The starting design was an antibody Fv placed against a DUF5994 family protein from Nocardioides. Its heavy CDR3 lay on the target's strands, with the light chain loops alongside and the other heavy loops against a neighbouring acidic loop.

Target sequence: MVTSIGPTPTTPRVALRLRMLDDAGGDRGPHGYWWPQSRDLPLELADLVDGMPPAWGNVLRAVYSPPDWDQRVRRVPVARGTIKTGCFPDDDTQRMQLLMWDHRLLSIVVIPAGSDADEAALTLSRGSGHDEARGGA

Starting design: VH: QVQLVQSGAEVKKPGASVKVSCKAFGYTFTDHHIHWVRQAPGQGLEWVGWINPKKGSTNYAQKFQGRVTMTRDTSISTAYMELSRLRSDDTAVYYCARFITFSDSLDIWGQGTMVTVSS VL: DIQMTQSPSSVSASVGDRVTIACRASESTDALVNWYQQRPGKAPQLLIYADFILQSGVPSRFSGSGSGTDFTLTINSLQPEDFATYYCQQEYNFLLTFGGGTKLEIK

The two are predicted to dock like this:
Amino acid sequence: MVTSIGPTPTTPRVALRLRMLDDAGGDRGPHGYWWPQSRDLPLELADLVDGMPPAWGNVLRAVYSPPDWDQRVRRVPVARGTIKTGCFPDDDTQRMQLLMWDHRLLSIVVIPAGSDADEAALTLSRGSGHDEARGGA
Amino acid sequence: QVQLVQSGAEVKKPGASVKVSCKAFGYTFTDHHIHWVRQAPGQGLEWVGWINPKKGSTNYAQKFQGRVTMTRDTSISTAYMELSRLRSDDTAVYYCARFITFSDSLDIWGQGTMVTVSS
Amino acid sequence: DIQMTQSPSSVSASVGDRVTIACRASESTDALVNWYQQRPGKAPQLLIYADFILQSGVPSRFSGSGSGTDFTLTINSLQPEDFATYYCQQEYNFLLTFGGGTKLEIK
């Protein structure tokens, strides 16, 4: 435990808070859970895209829910260039779809950035308890 | 498998209204917007609007504001488009189609409903 | 509002030909372009989505390309079932816009 005596540092960003599911029940998902650190779509979507585990591939396009974010944009700068974006209809929240370069569709549950930390952490871990039934077939 | 099935042809007089139905099969009706697109004889495709079946919210092309009403009945997976104060230039085939958000495309179309407006 | 202009409005071609159909948006919006095929007397069918991805069941002789404001649909080795009208389409601000169509006729 570190005790600070001097000025407290500005809270830095933490590592990407993303949980991808090994078996999402086919193509419809959910394929993962994401807890962004703010409502800043360009910043947070770049974090998601650049931090996507390599096994899941590269993102071509992201579709977001406008009420979840402070901006509405049609493209977002990422480390490898830019990605195009689209919007779900009004009243859709807490979801994102990723169209991958191999044409797969990934459905991501978006945990609101301001969520209670204990509940958000529990939601991120939700998929791990279901893997114990995988021994069938 | 996945399909949209529309009601039959209609013949109407100017000033009347028409209501076209579109029943969805083989997918979860409330997961996708339904768009309506019309095509006058020998002409191109003209977008009319969409309905969100989950919420009932709609968005209409400006040309049709005040004359078109889109509704749905989720218990029978059916969307409706009603066009009022018909005129002869409303004569067209009216299509419903399923919207796919990740591509902004219409992937499944109904067979079309001919609406003829004549005196 | 975005306008989509297709050219040519019609084209005559023979079986086996290579045909290219153009679609131009009035401005660049980073929106995706989709292509539809409509055979005479039938509803349109989605052919290509997201600029270049073939819809399931569409033969590989069809391809889409383009960027910015200029998009093309190409048919390699034209077949008899390809004689139809082709439409491009974009979405902008939850509104759909179709091109005027290109009728492909047998020579």
């Amino acid at each position: 435990m570190v005790t600070s005596i001097g000025p407290t540092p500005t809270t830095p960003r933490v590592a990407l808070r993303l949980r991808m599911l090994d078996d999402a029940g086919g193509d419809r998902g959910p394929h993962g859970y994401w807890w962004p650190q703010s409502r800043d779509l360009p910043l947070e979507l770049a974090d998601l895209v650049d931090g996507m585990p390599p096994a899941w591939g590269n993102v071509l396009r992201a579709v977001y829910s406008p009420p979840d974010w402070d901006q509405r944009v049609r493209r977002v700068p990422v480390a490898r260039g830019t990605i195009k974006t689209g919007c779900f209809p009004d009243d859709d929240t807490q979801r994102m779809q990723l169209l991958m370069w191999d044409h797969r569709l990934l459905s991501i549950v978006v945990i609101p950035a301001g969520s209670d930390a204990d509940e958000a952490a529990l939601t991120l871990s939700r998929g791990s308890g279901h893997d114990e039934a995988r021994g069938g077939a | 498998q996945v399909q949209l099935v529309q009601s039959g042809a209609e013949v109407k007089k100017p000033g009347a209204s028409v209501k076209v139905s579109c029943k969805a099969f083989g997918y979860t009706f409330t997961d996708h917007h339904i768009h309506w697109v019309r095509q006058a004889p020998g002409q191109g495709l003209e977008w009319v609007g969409w309905i969100n079946p989950k919420k009932g919210s709609t968005n209409y092309a400006q040309k049709f504001q005040g004359r078109v009403t889109m509704t749905r009945d989720t218990s029978i997976s059916t969307a409706y488009m009603e066009l009022s104060r018909l005129r002869s230039d409303d004569t067209a085939v009216y299509y419903c189609a399923r919207f796919i958000t990740f591509s902004d495309s219409l992937d499944i179309w109904g067979q079309g409903t001919m609406v003829t407006v004549s005196s | 509002d975005i306008q989509m202009t297709q050219s040519p409005s019609s084209v005559s071609a023979s079986v086996g030909d290579r045909v290219t159909i153009a679609c131009r948006a009035s401005e660049s919006t980073d929106a995706l372009v989709n292509w539809y095929q409509q055979r005479p007397g039938k509803a349109p069918q989605l052919l290509i989505y997201a600029d270049f991805i073939l819809q399931s069941g569409v033969p590989s002789r069809f391809s889409g390309s383009g960027s910015g404001t200029d998009f093309t649909l190409t048919i390699n080795s034209l077949q008899p079932e390809d004689f139809a009208t082709y439409y491009c389409q974009q979405e902008y601000n939850f509104l759909l816009t179709f091109g005027g169509g290109t009728k492909l006729e047998i020579k």

All structures and outcomes described here were computed, and none was measured. Numbering runs sequentially along each chain. Binder residues are marked heavy or light, and unmarked residues belong to the target.

Target R61 sat at the centre, hydrogen bonded through backbone contacts with heavy T101 and F102 and paired with heavy D104. Light D30, D51 and E91 formed salt bridges with target R75, K84 and R74, respectively, while light F52 covered target L60 and W101. Each candidate was made from the working design, the best found up to that point, and compared with it.

The first candidate carried heavy F102->V in CDR3, where the phenylalanine had rested on target L99 and L105. In terms of predicted binding, the change made the binder far superior to the start, and this became the working design. The valine kept those contacts and the backbone bond to R61, and added V63 and Q97. Elsewhere, heavy W50 reached target P89 and heavy S57 bonded to target D90, although light Y92 left target R74. A compact, branched side chain probably let the loop settle more closely onto the strands.

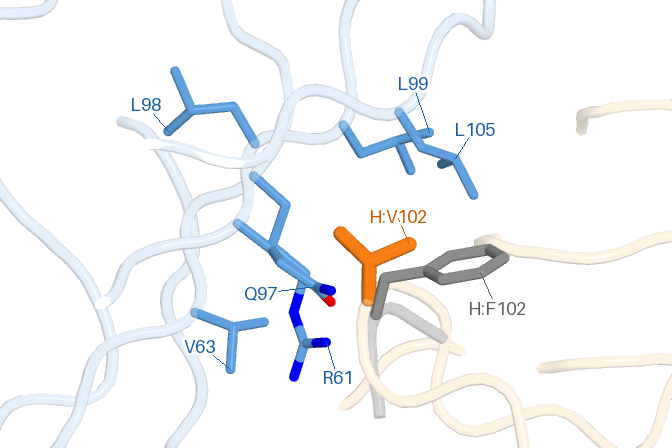
Heavy F102->V beside target R61, V63, Q97, L99 and L105, with the old side chain in gray, the new one in orange and the target's residues in blue. Here and below, any dashes link polar atoms that lie close in one sampled model; the text follows the consensus of the predictions, so the two can differ.

Heavy N52->S altered a CDR2 asparagine that lay against target D90 and hydrogen bonded to it. Once the change was made, the modelled interaction was essentially preserved, and the working design stayed as it was. Serine kept the hydrogen bond, which may have been enough. Heavy S57 lost its own bond to target D90, while heavy K54 paired with target D92.

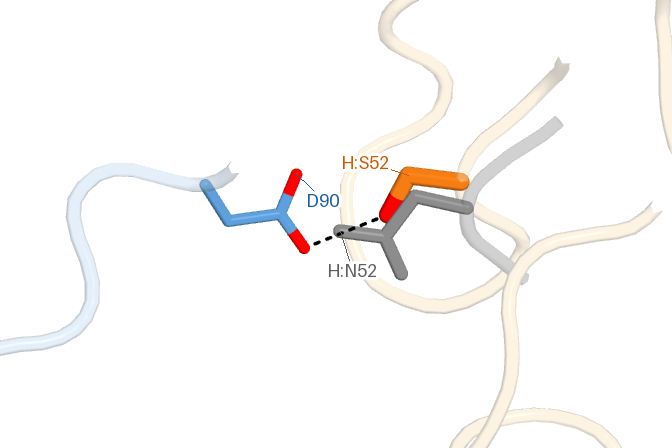
Heavy N52->S beside target D90.

Light D30->I + F94->T replaced the CDR1 aspartate paired with target R75 and the CDR3 ring covering target C87, F88 and P89. This candidate was expected to bind far less tightly than the working design and was set aside. The isoleucine touched R74, R75 and K84, with a backbone bond to K84, but could form no salt bridge, and the threonine reached only P89. Either the lost charge pair or the lost aromatic cover could have been responsible.

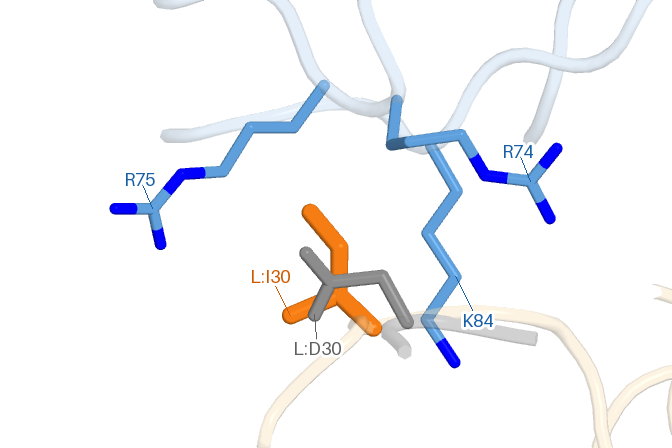
Light D30->I with target R74, R75 and K84.

Light F52->P changed the CDR2 residue lying on target L60 and W101. With this change, predicted binding weakened sharply, and the phenylalanine was retained. The proline could not be placed reliably, so its contacts were unknown. It plausibly left a hydrophobic patch uncovered and also constrained the loop's backbone.

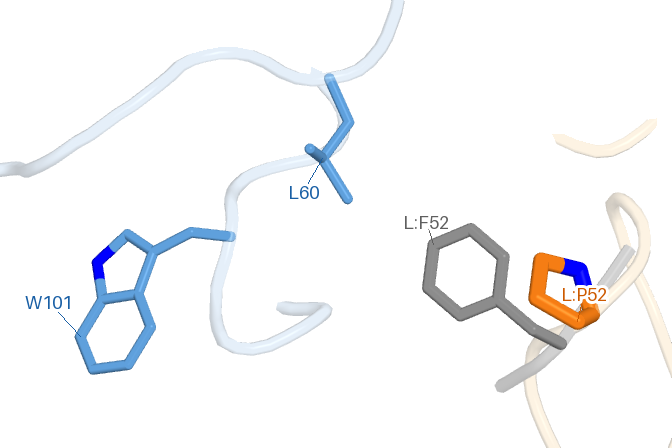
Light F52->P with target L60 and W101.

Light E91->D shortened the CDR3 acid that paired with target R74. According to the prediction, the binder became worse at holding the target, and the change was dropped. The aspartate made no consistent contact, although light Y92 returned to target R74 and light D30 gained a backbone bond to target K84. Since the charge was unchanged, shorter reach was a likely cause.

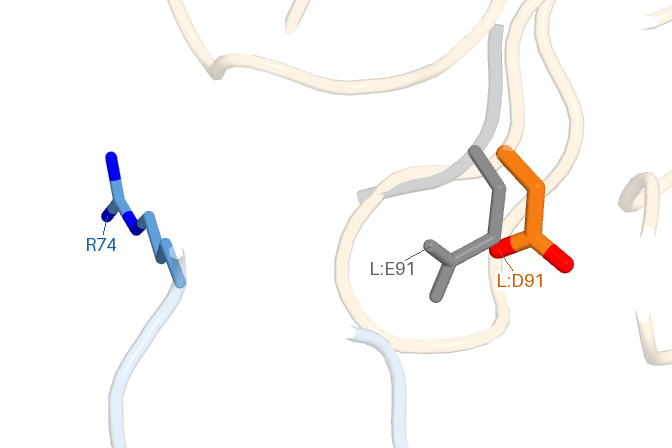
Light E91->D near target R74.

Heavy V102->T replaced the valine seated among target V63, Q97, L99 and L105. For binding the target, the change presumably made the binder inferior to the working design, which kept its valine. Threonine held the backbone bond to R61 and still touched Q97 and L105, but lost V63 and L99. The two residues have nearly the same shape, so the site appeared to prefer a side chain that was nonpolar as well as compact.

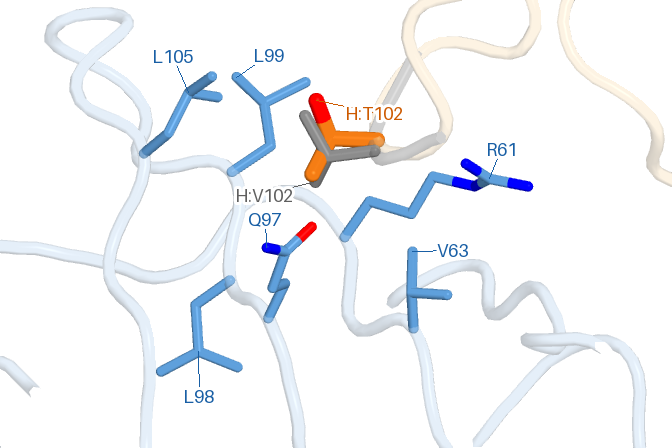
Heavy V102->T among target R61, V63, Q97, L99 and L105.

Heavy Y27->Q changed a CDR1 tyrosine that had no lasting contact with the target. After the substitution, the computed interaction was much as before, and the change was not carried forward. Glutamine likewise stayed off the target. The salt bridge between light E91 and target R74 disappeared from this model without evident cost, so its loss may not fully explain the earlier aspartate result.

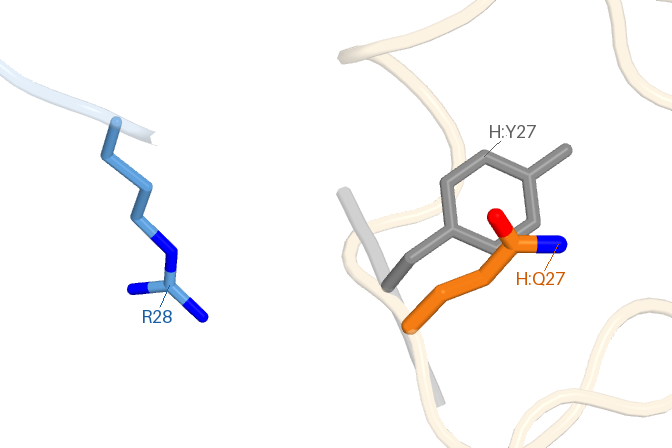
Heavy Y27->Q shown with target R28.

Light I53->L moved the branch point of a CDR2 side chain that touched only target H103. Taken alone, this variant was predicted to bind more tightly, and it became the working design. Leucine reached L60 and L99 as well as H103. Light F52 gave up target L60, but light Y49 now lay on target L99 and hydrogen bonded to target H103. Branching farther from the backbone seemed to fit this hydrophobic surface better.

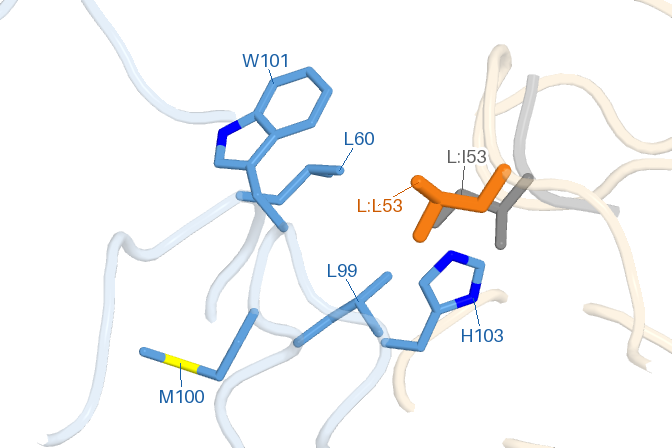
Light I53->L with target L60, L99, W101 and H103.

Heavy S57->T added a methyl group to the CDR2 serine bonded to target D90. With threonine there, modelled binding held steady, and the working design was unchanged. The new residue only grazed D90, while heavy K55 moved against that aspartate. The serine's hydrogen bond thus looked dispensable.

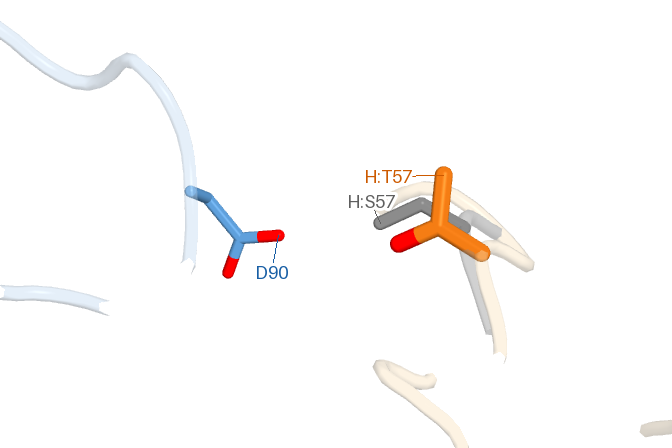
Heavy S57->T next to target D90.

Light Y49->T replaced the framework tyrosine that rested on target L99 and bonded to target H103. The prediction made this binder much worse at holding the target, and the tyrosine stayed. Threonine found no stable contact, and the return of light F52 to target L60 did not compensate. Both side chains carry a hydroxyl, but the tyrosine's ring was probably needed to span the distance.

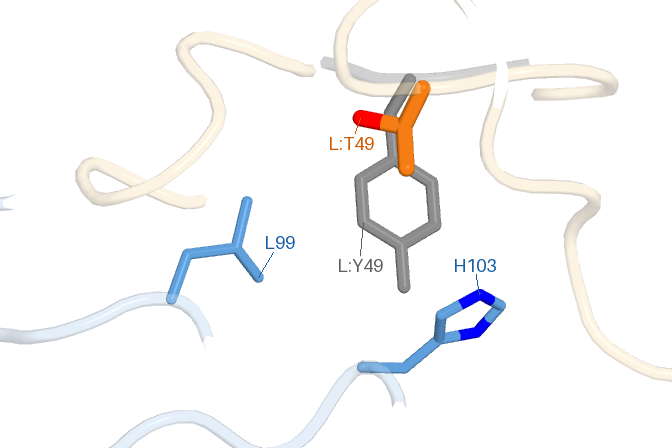
Light Y49->T with target L99 and H103.

Heavy D104->Y + light L54->N changed the aspartate paired with target R61 and a CDR2 leucine that just brushed target H103. In predicted binding, the pair left the binder on par with the working design, and neither change was kept. The tyrosine lay against R61 and bonded to the backbone of C87, while the asparagine made a backbone bond with H103. These gains may have offset the loss of the salt bridge and of the bond between heavy T101 and target R61, although the separate effects were unresolved.

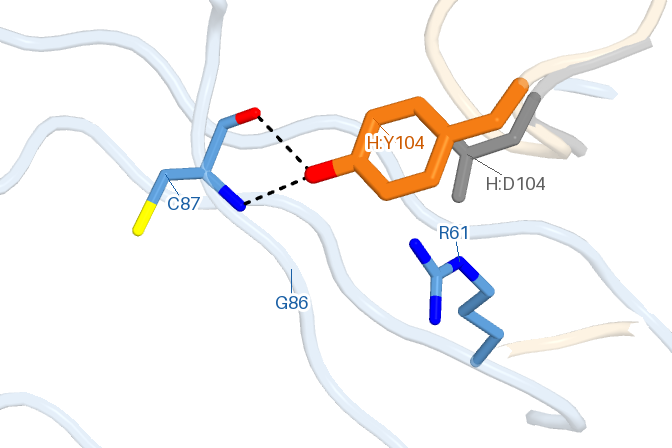
Heavy D104->Y with target R61, G86 and C87.

Heavy S57->I removed the hydroxyl that bonded to target D90. Once it was gone, the predicted interaction was preserved, and the working design again stood. Isoleucine made no persistent contact, which supported the view that this hydrogen bond contributed little.

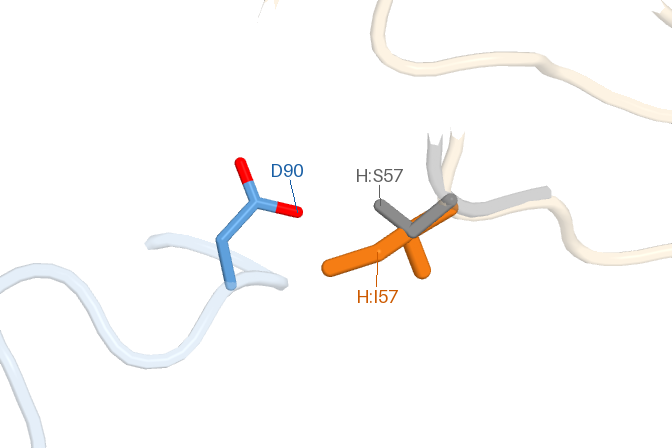
Heavy S57->I near target D90.

Heavy S57->F + light L32->Y put aromatic rings in place of that same serine and of a CDR1 leucine resting on target R61. The candidate was expected to bind much less tightly and was discarded. The phenylalanine lay on D90 and the tyrosine spread over L60, R61 and K84, but backbone bonds were lost between heavy T101 and target R61 and between light A31 and target K84. Crowding near R61 was a plausible cause, although the phenylalanine could not be excluded.

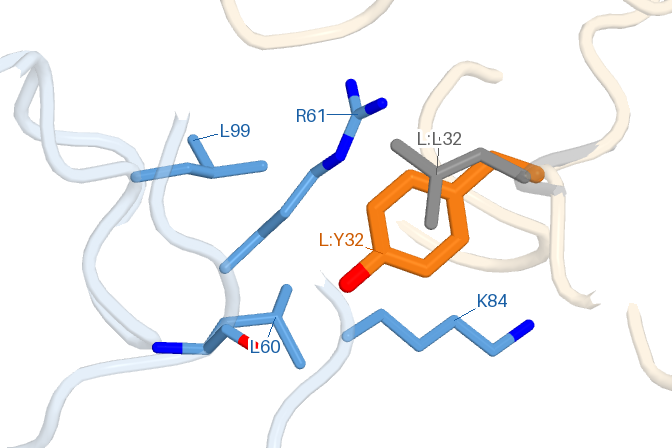
Light L32->Y among target L60, R61, K84 and L99.

Heavy S57->T + light L32->V gave beta-branched residues to the same positions, facing target D90 and R61. With these changes, predicted binding improved, and both entered the working design. The threonine only skimmed D90, the valine still touched R61, and light F52 regained target L60. Because the threonine alone had been neutral, the gain most likely came from the valine. Its own contacts did not explain the result, though a smaller residue may have given its neighbours room to settle.

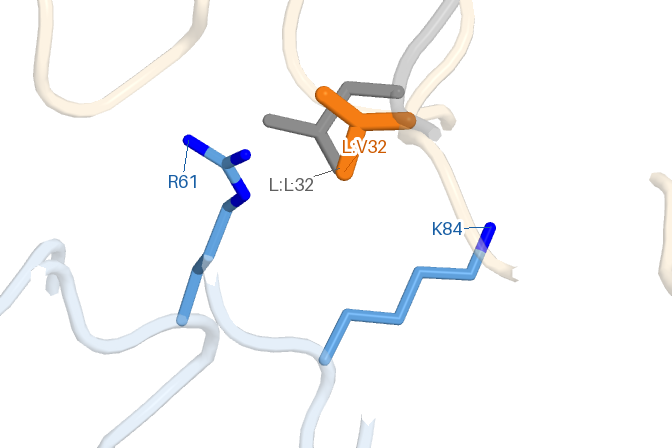
Light L32->V with target R61 and K84.

Heavy N52->S was then tried in this new background, where the asparagine still bonded to target D90. According to the prediction, the binder was no better or worse at holding the target, and the asparagine remained. This time serine scarcely reached D90, while light L54 gained a backbone bond to target H103. The hydrogen bond from this position apparently mattered little.

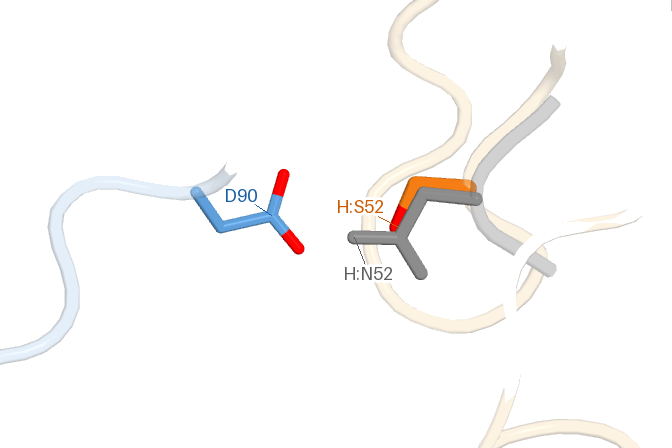
Heavy N52->S shown with target D90.

Light D30->W replaced the aspartate that lay against target R74 and R75 and formed a salt bridge with the latter. In terms of binding, the change presumably left the binder level with the working design, and it was not adopted. Tryptophan lay on both arginines, perhaps trading the charge pair for contact between ring and cation. This tolerance hinted that light F94->T had been the costly half of the earlier pair, although isoleucine was never tested alone here.

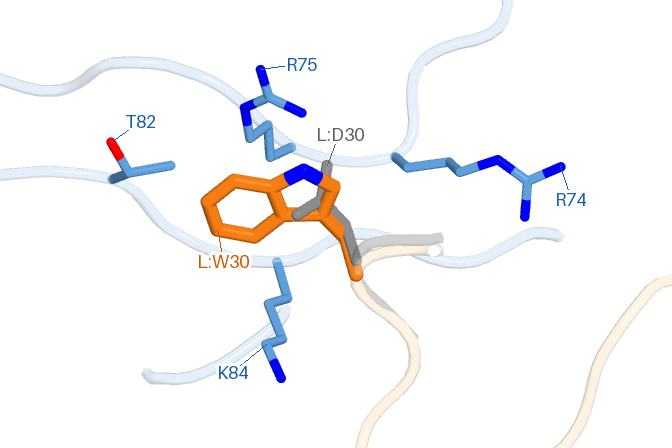
Light D30->W with target R74, R75, T82 and K84.

The best design overall carried heavy F102->V + heavy S57->T + light L32->V + light I53->L. It was predicted to bind far better than the start, and its interface was modelled with confidence.

Final design: VH: QVQLVQSGAEVKKPGASVKVSCKAFGYTFTDHHIHWVRQAPGQGLEWVGWINPKKGTTNYAQKFQGRVTMTRDTSISTAYMELSRLRSDDTAVYYCARFITVSDSLDIWGQGTMVTVSS VL: DIQMTQSPSSVSASVGDRVTIACRASESTDAVVNWYQQRPGKAPQLLIYADFLLQSGVPSRFSGSGSGTDFTLTINSLQPEDFATYYCQQEYNFLLTFGGGTKLEIK

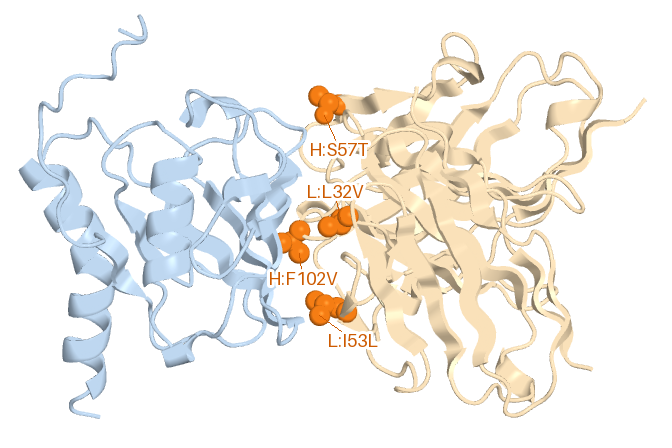
The whole final complex, with the target in pale blue, the binder in pale orange and the side chains that differ from the start as orange spheres.

Taken together, the predictions favored a close fit around target R61 and the hydrophobic surface formed by L60, L99 and L105. They preferred a compact, nonpolar valine at heavy 102, a small aliphatic residue at light 32, leucine at light 53, and aromatic residues at light 49 and 52, and probably at light 94. Among the acids facing the target's basic residues, light 91 fared better as glutamate than as aspartate, whereas light 30 accepted an aromatic replacement, as did heavy 104 within a paired change. Heavy 27, 52 and 57 offered little to gain with the residues tried. The predictions argued against a bulky or polar residue at heavy 102, proline at light 52, a short side chain at light 49 and, less certainly, a large ring at light 32.